A binder for this site on the ribosomal silencing factor RsfS from Bacillales has to cover aromatic and aliphatic side chains that lie among charged ones. Burying the former is generally favorable, but burying the latter strips them of water, a cost that a polar partner must repay. The binder here is an antibody Fv, and each step tests a set of changes against the baseline, the best design so far. All structures and effects on binding described here are computed predictions, not laboratory measurements.

Target: MTLDLVEVAKLAVQAAEEKKAVRPVILDIQGLSVIADYFVIASGHSEKQVQSIATGVKDSLEEAGVHVRGVEGYDQGRWVLIDAGDVVIHIFHRDERDFYDLERLWGDAKTVGVQ

Starting design: VH: EVKLEESGGGLVQPGGSMKLSCAASGFSFSGQIMDWVRQSPEKGLEWVAEIHSVLGIIAIHYAESVKGRFTVSRDDSKSSVYLQMNSLRAEDTGIYYCSGNNQAYWGQGTLVTVSA VL: QVVLTQSPGIMSASPGEKVTITCSASSSVSKMYWFQQKPGTSPKLWIYSTSKLISGVPARFRGSGSGTSYSLTISRMEAEDAATYYCQQRGSSSITFGGGTKLEIK

The predicted pose of the binder on its target:
Amino acid sequence: MTLDLVEVAKLAVQAAEEKKAVRPVILDIQGLSVIADYFVIASGHSEKQVQSIATGVKDSLEEAGVHVRGVEGYDQGRWVLIDAGDVVIHIFHRDERDFYDLERLWGDAKTVGVQ
Amino acid sequence: EVKLEESGGGLVQPGGSMKLSCAASGFSFSGQIMDWVRQSPEKGLEWVAEIHSVLGIIAIHYAESVKGRFTVSRDDSKSSVYLQMNSLRAEDTGIYYCSGNNQAYWGQGTLVTVSA
Amino acid sequence: QVVLTQSPGIMSASPGEKVTITCSASSSVSKMYWFQQKPGTSPKLWIYSTSKLISGVPARFRGSGSGTSYSLTISRMEAEDAATYYCQQRGSSSITFGGGTKLEIK
């Protein structure tokens, strides 16, 4: 299956929104990384919501034929990483999102509009 | 239980080179945002560099005053961060701190003195 | 690069006094960070994301502000609060600290 990588990132955002994720964003990290092309960053208000968002994203990606290589941090529900290869999805508890502020760290990345 | 230990500081002449090391223990090193910050009486606290790694994806940033002269690197298998300092100047003199977990953890610092 | 100016540079407070330390940015920033440092020790992150206290920081501390004007407030000064406090901003291309405010106990 040949989904465009930005379409994979947009699918992850859509899946996160269906689970009421807060402020999902796509960062274009091409040119900043040789390993992945996009970060998706979203948050939930509780550990359980973070887990629900992560499950929804993983399931939607797999239904679309996107291989998910791994999921880290699911059990804690504070910072869940979903490794979809060229697209990496970060689902944070809101407190951890504010603390780590990856959007500042990767601030040279362009934000991709989600419409 | 968290420990960050800097080493490699000392006296060096202007134009010289020096490599600092920071060994981390007591926390999961992978995925951490690590920083180098220096302090001197003349300039106070001055951020030097940051390095973040997640799933092999690395972000590195440098203060403008050290860009092109300093190189930060990390070795996750040794839970270590390094700062290679080249073309050292007198204004690089100070205590160099390693910090981890987005500046929540700090080592005790290592003194670098750049003097003719 | 964003320049942070702290005021006052040095101050004293009696036990129980309210203390306010200000940090002014040369251009608008979205968040401010605060560090505490005592002589002979490394800095400690004290407040992150403008107003959130690091675990273990006493509840008498408060961070506030927006834009170019930020402050750290201690509702009632205690002797252990005597230290130098630094503000810090974090941009995508540079992280800068203020010059520090040395807070002494009377």

Residues are numbered sequentially along each chain, without an antibody numbering scheme, and the binder's are marked heavy or light. At the start, heavy CDR-H2 lies against a hydrophobic patch that includes target I35, F39, L105 and W106, while CDR-H3 meets target F99 and Y100. Heavy E50, light K31 and light K52 form salt bridges with target R104, D101 and D98, respectively.

According to the structural model, the first step, heavy E50H with light G91V, greatly decreases binding. Heavy E50, in CDR-H2, pairs with target R104 and packs against L105, and light G91, in CDR-L3, grazes the same arginine. The variant cannot be placed reliably on the target. Histidine lacks the negative charge and valine adds bulk, so either could disturb the setting of R104.

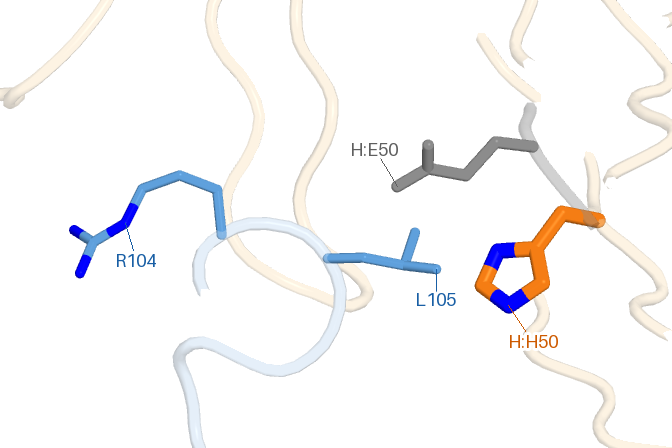
Heavy E50H is shown with target R104 and L105, with the old side chain in gray, the new one in orange and target residues in blue. These views use one predicted model apiece and draw its polar contacts as dashes; the text counts only contacts that most of the models share.

One would expect the heavy L55E/light I54Y variant to bind far more weakly than the baseline. Heavy L55, in CDR-H2, rests on target D83 and V88. Glutamate reaches target L81 but brings its charge close to E72 and D83, and heavy V54 loses L81. Repulsion probably outweighs the fuller contact that light Y54, in CDR-L2, makes with target F99.

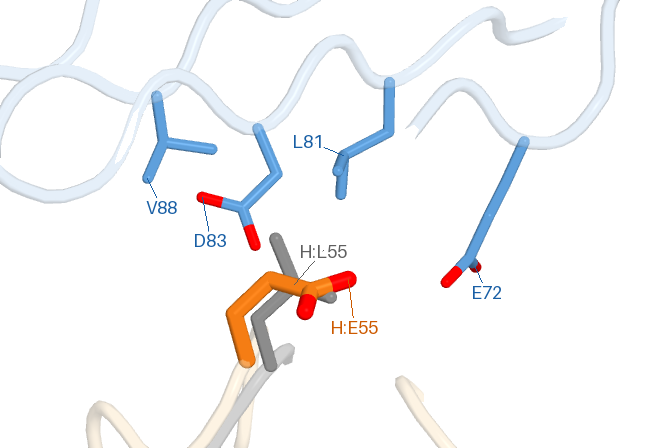
Heavy L55E is shown with target E72, L81, D83 and V88.

Heavy H52D with light R90Q sharply weakens predicted binding. In the baseline, heavy H52 of CDR-H2 packs against target L105, and light R90 of CDR-L3 lies against R104. No dependable complex emerges for the variant. A carboxylate is a poor neighbor for leucine, although the shorter light Q90 may also be responsible.

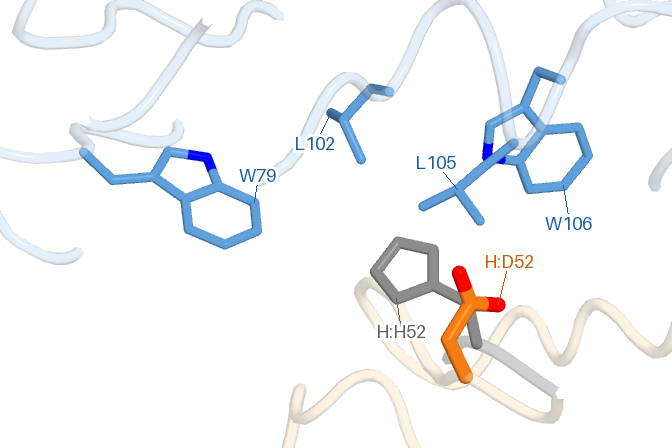
Heavy H52D is shown with target W79, L102, L105 and W106.

In the presence of heavy I58P and light K52N, modelled binding appears diminished. The CDR-L2 salt bridge from light K52 to target D98 disappears, and asparagine finds no lasting contact here. Heavy I58 hardly meets the target, yet in the proline variant its neighbor I57 loses target A36, F39 and W106. Proline may therefore act indirectly, by constraining the CDR-H2 backbone.

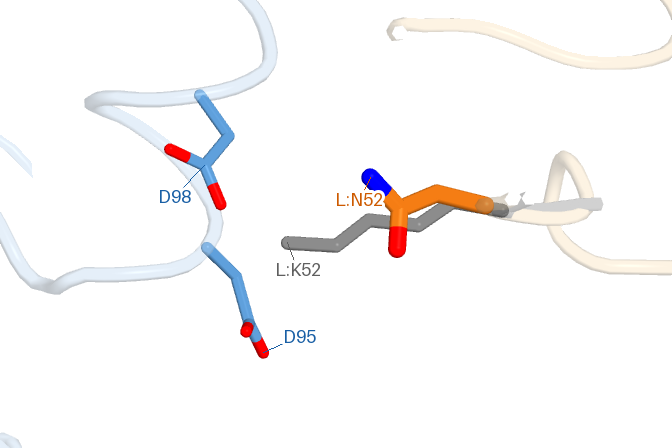
Light K52N is shown with target D95 and D98.

The model indicates that heavy E50L with light Y48L greatly decreases binding, and it leaves the binder's placement uncertain. Leucine cannot replace the salt bridge from heavy E50 to target R104, nor does it offer the ring with which light Y48, a framework residue, packs against target F99. The two losses cannot be separated.

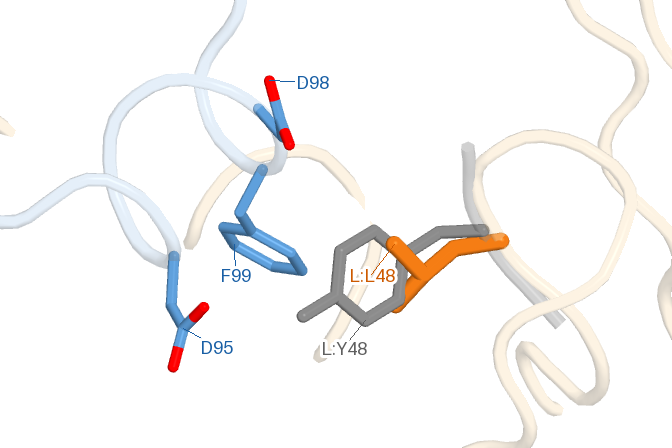
Light Y48L is shown with target D95, D98 and F99.

The heavy H52F/N101D variant is expected to bind more tightly, and it becomes the baseline. Where histidine packs only against target L105, phenylalanine also engages F39, L102 and W106. In CDR-H3, heavy D101 retains the hydrogen bond and packing that asparagine makes with target Y100. The contacts suggest that a larger, nonpolar ring fills the hydrophobic patch better, although the aspartate may contribute.

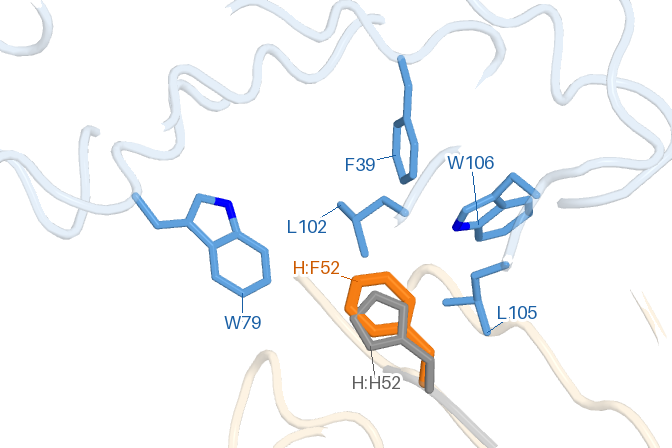
Heavy H52F is shown with target F39, W79, L102, L105 and W106.

Heavy I58L/N102M strongly weakens computed binding. Position 58 remains peripheral. In CDR-H3, methionine preserves the packing of heavy N102 against target F99 and Y100 but gives up its hydrogen bond to the F99 backbone, and heavy A59 loses target L105. New hydrogen bonds, from heavy H61 and light S49 to the backbone of target L105 and D98, do not compensate. In this setting, methionine seems to gain nothing for the bond it surrenders.

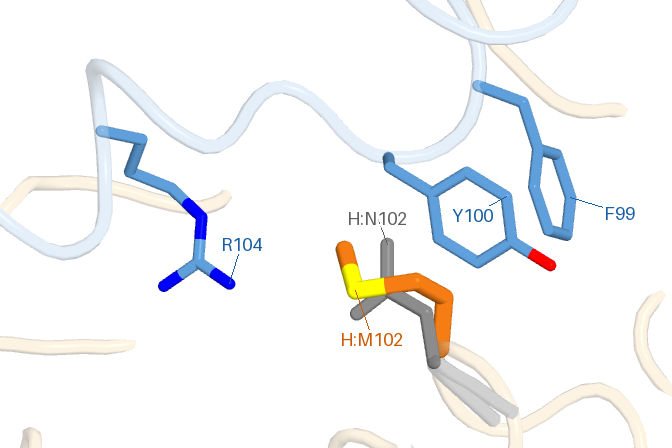
Heavy N102M is shown with target F99, Y100 and R104.

With heavy S30M/I58L, predicted binding appears essentially unaffected, and the baseline stands. Heavy S30, in CDR-H1, has no stable contact, and methionine only brushes target E72. Heavy L58 is as marginal as isoleucine, and heavy A59 again loses target L105. Since both I58L and that loss are tolerated here, N102M is the likelier cause of the preceding decline.

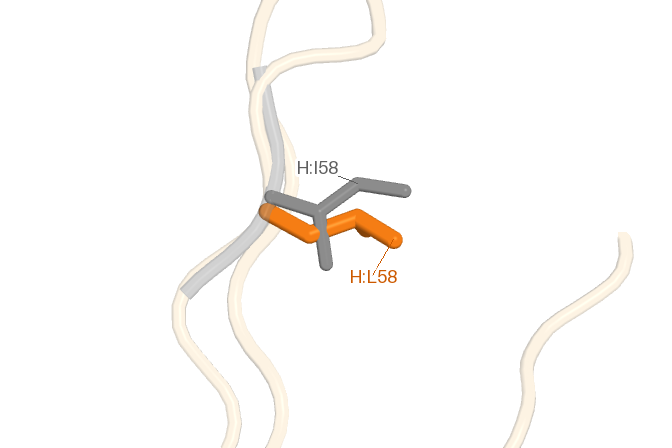
Heavy I58L is shown, with no target residue near enough to be drawn.

According to the model, heavy L55R with light I95Q decreases binding. Arginine forms salt bridges with target E72 and D83 but abandons the leucine's packing against L81 and V88. Light position 95, in CDR-L3, only skims target R104 in either form. Salt bridges must pay for desolvation, and these seem not to be worth the hydrophobic contact they replace.

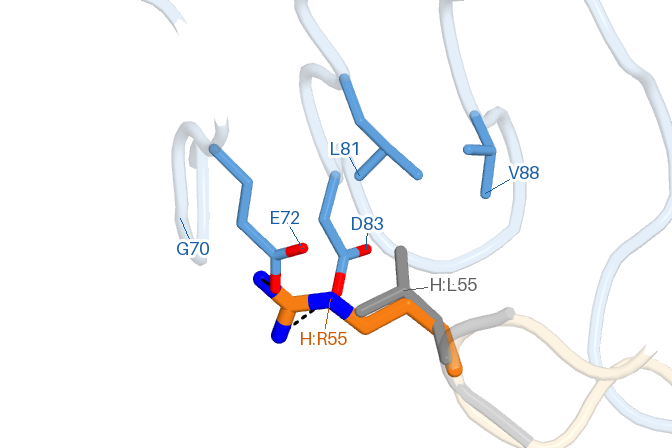
Heavy L55R is shown with target G70, E72, L81, D83 and V88.

One would expect heavy L55W/D101M to bind far more weakly than the baseline. Tryptophan spreads over target E72, L81, I82 and D83 but misses V88, while heavy I57 loses target W106 and heavy A59 loses L105. Heavy M101 forfeits the hydrogen bond to target Y100 and makes only glancing contact, though heavy N102 gains a bond to the Y100 backbone. Both a crowded CDR-H2 and the lost polar partner at heavy 101 are plausible causes.

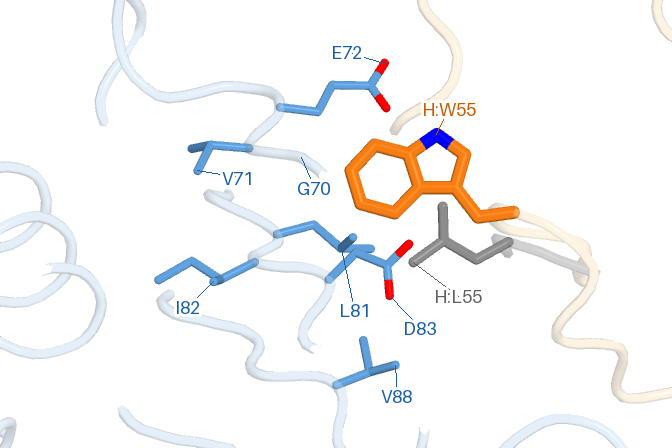
Heavy L55W is shown with target G70, V71, E72, L81, I82, D83 and V88.

Light Y48D/G91V severely weakens predicted binding, and no reliable arrangement of the complex is found. Aspartate removes the ring that rests on target F99 and introduces negative charge near D98. Light G91 by now forms a backbone hydrogen bond to target R104, which a branched side chain could disrupt.

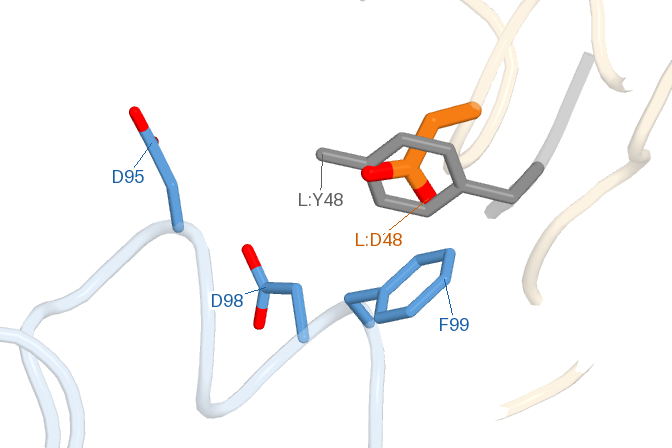
Light Y48D is shown with target D95, D98 and F99.

In the presence of heavy A104M and light K52N, computed binding appears enhanced, and both changes are carried forward. Light N52 now hydrogen-bonds to target D98 in place of the salt bridge, and light Y48 gains packing on that aspartate. Heavy M104, in CDR-H3, merely brushes target F99, as alanine does, while heavy L55 loses target L81 and heavy A59 loses L105. These contacts do not clearly explain the gain. They do suggest that the lysine is dispensable, casting more suspicion on proline in the fourth step.

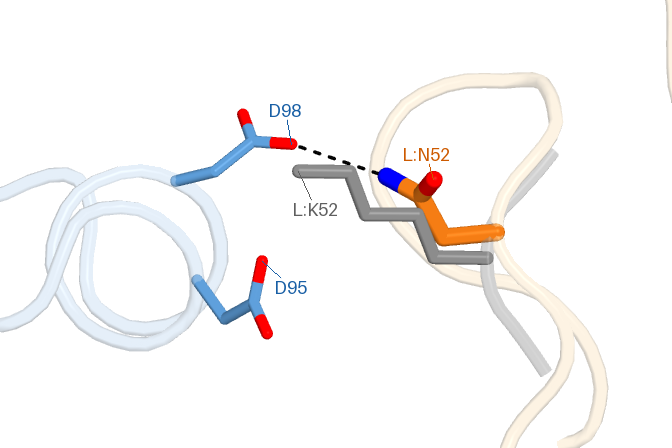
Light K52N is shown with target D95 and D98.

The model predicts that heavy L55V with light S49T decreases binding. The shorter valine only grazes target D83 and V88, where leucine packs. In CDR-L2, threonine loses the hydrogen bond from light S49 to target D98. Both substitutions are conservative, yet each loosens a contact, and either could account for the result.

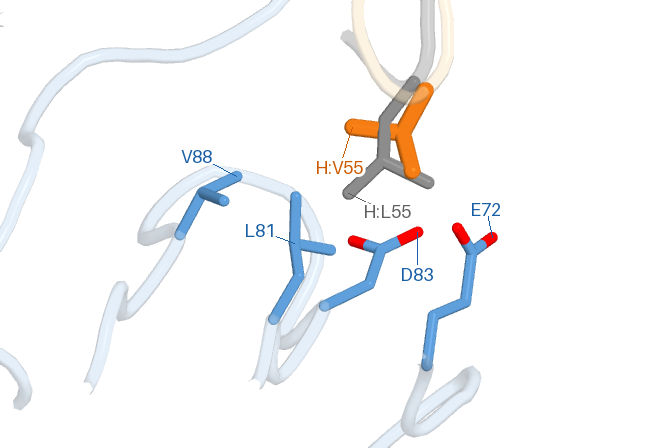
Heavy L55V is shown with target E72, L81, D83 and V88.

The heavy E50R/L55H variant is expected to bind much more weakly, and its position on the target is unresolved. Arginine sets a positive charge against target R104 where glutamate forms a salt bridge, and histidine puts a polar ring where leucine meets target D83 and V88. The charge reversal is probably the more damaging.

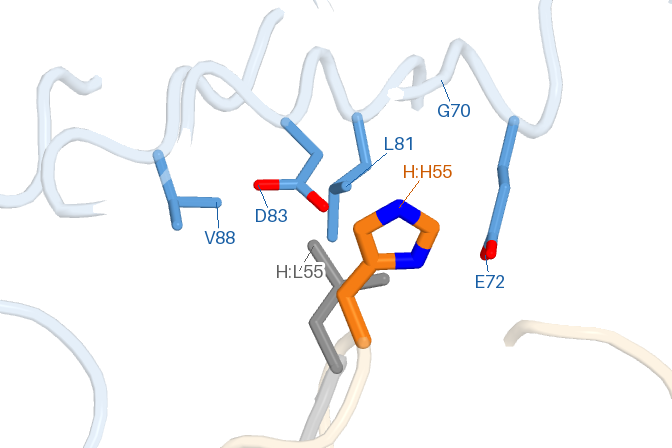
Heavy L55H is shown with target G70, E72, L81, D83 and V88.

Heavy G56L with light S92V leaves predicted binding about as it is, and neither change is kept. Heavy position 56, in CDR-H2, still only skirts target I35, and light V92, in CDR-L3, packs against target G107 as serine does. The added hydrophobic surface apparently finds nothing more to cover.

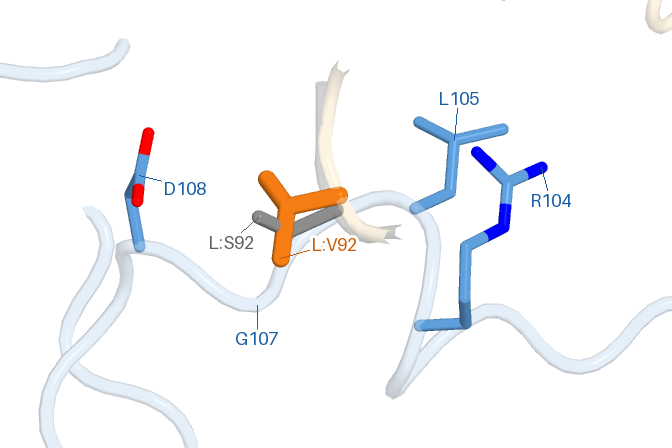
Light S92V is shown with target R104, L105, G107 and D108.

With heavy V54I/I58L/D101N, modelled binding appears diminished. Heavy N101 keeps its contacts with target Y100, and L58 stays peripheral. Heavy I54, however, holds target L81 while losing the valine's contact with W79. Heavy L55 regains target L81, but heavy F52 loses F39, heavy N102 loses packing on Y100, and light Y48 loses D98. The extra carbon may unsettle CDR-H2, though removal of the charge at heavy 101 could also matter.

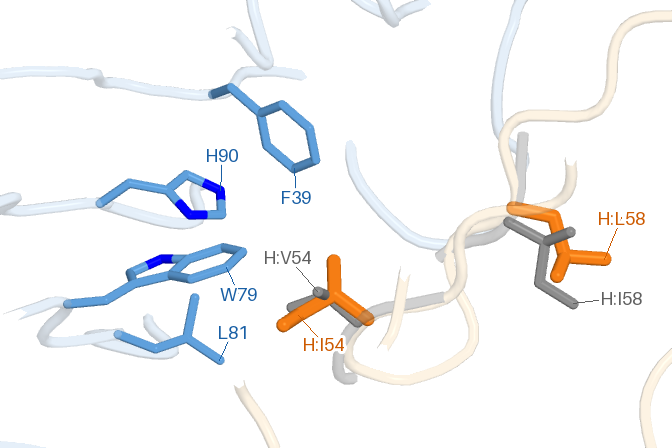
Heavy V54I/I58L is shown with target F39, W79, L81 and H90.

According to the structural model, heavy M34D/I58L/N102M increases binding, and this variant becomes the baseline. Heavy M102 again gives up the hydrogen bond to target F99, but now reaches L105 as well as F99 and Y100. Heavy S30 gains packing on target W79 and a hydrogen bond to Y100. Heavy V54 moves from target L81 to F39, as heavy F52 leaves F39 and heavy I33 leaves L105. Heavy position 34, in CDR-H1, has no steady target contact in either form, so aspartate may act by repositioning the loops. I58L/N102M fares badly in the seventh step, but the baseline has since changed, and M34D cannot be credited alone.

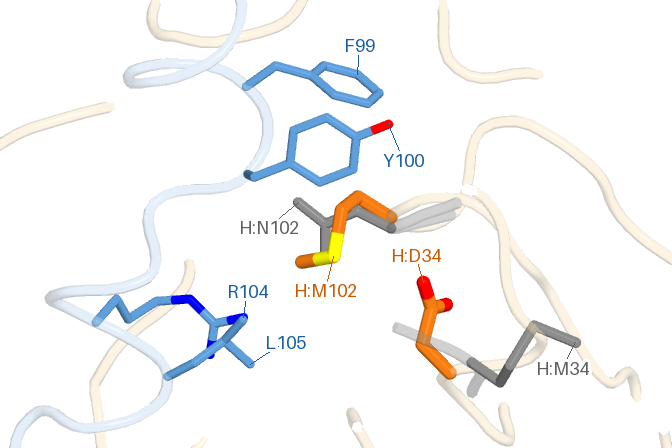
Heavy N102M/M34D is shown with target F99, Y100, R104 and L105.

One would expect heavy G56V with light Y48R/R90N to bind far more weakly than the baseline. Heavy V56 remains marginal at target I35, and light R48 and N90 still pack against target F99 and R104, respectively. The losses lie nearby: light G91 loses its backbone bond to target R104, heavy M102 loses L105, and heavy D101 shifts its packing from Y100 to F99. The original side chains may help to hold these neighbors in place.

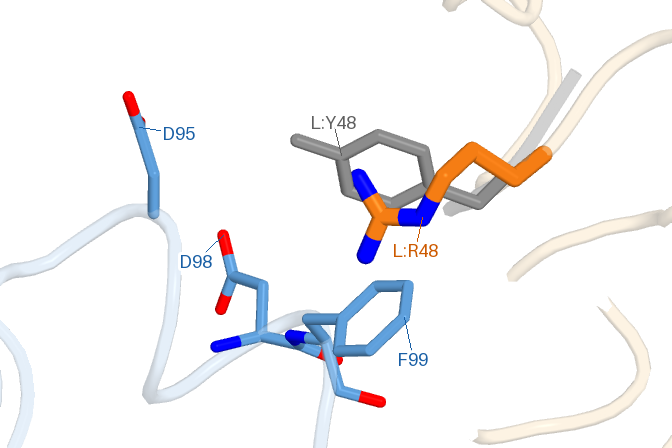
Light Y48R is shown with target D95, D98 and F99.

The best design is therefore that of the seventeenth step, carrying heavy M34D/H52F/I58L/N101D/N102M/A104M and light K52N. It is predicted to bind far more strongly than the starting design, with a confidently modelled interface.

Final design: VH: EVKLEESGGGLVQPGGSMKLSCAASGFSFSGQIDDWVRQSPEKGLEWVAEIFSVLGILAIHYAESVKGRFTVSRDDSKSSVYLQMNSLRAEDTGIYYCSGDMQMYWGQGTLVTVSA VL: QVVLTQSPGIMSASPGEKVTITCSASSSVSKMYWFQQKPGTSPKLWIYSTSNLISGVPARFRGSGSGTSYSLTISRMEAEDAATYYCQQRGSSSITFGGGTKLEIK

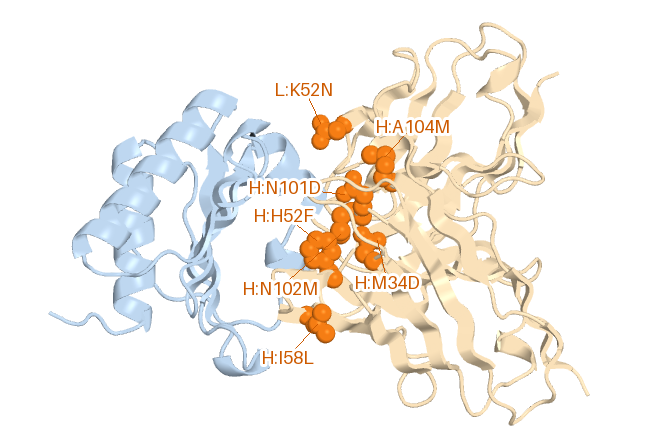
The final complex is shown with the target in pale blue, the binder in pale orange and side chains that differ from the start as orange spheres.

The predictions favor a hydrophobic CDR-H2 matched to the target in size. Heavy F52 covers target W79, L102, L105 and W106, flanked by heavy V54, I57 and A59. At heavy 55, variants with charged, polar, larger or smaller residues all fall short of leucine, which lies against target L81, D83 and V88. Target R104 is best served by an acid at heavy 50, with light R90 and G91 alongside, and target D101 keeps its salt bridge to light K31. Target Y100 suits a short hydrogen-bonding side chain at heavy 101, and F99 suits the aromatic light Y48, joined in the final design by heavy M102 and M104.

Because changes are made together, these preferences remain inferences. The predictions argue against removing the acid that faces target R104, placing carboxylates on the hydrophobic patch or beside target E72 and D83, and introducing proline at heavy 58. They show little return from extra bulk at the rim, and they favor methionine at heavy 102 only in a setting where it also reaches target L105.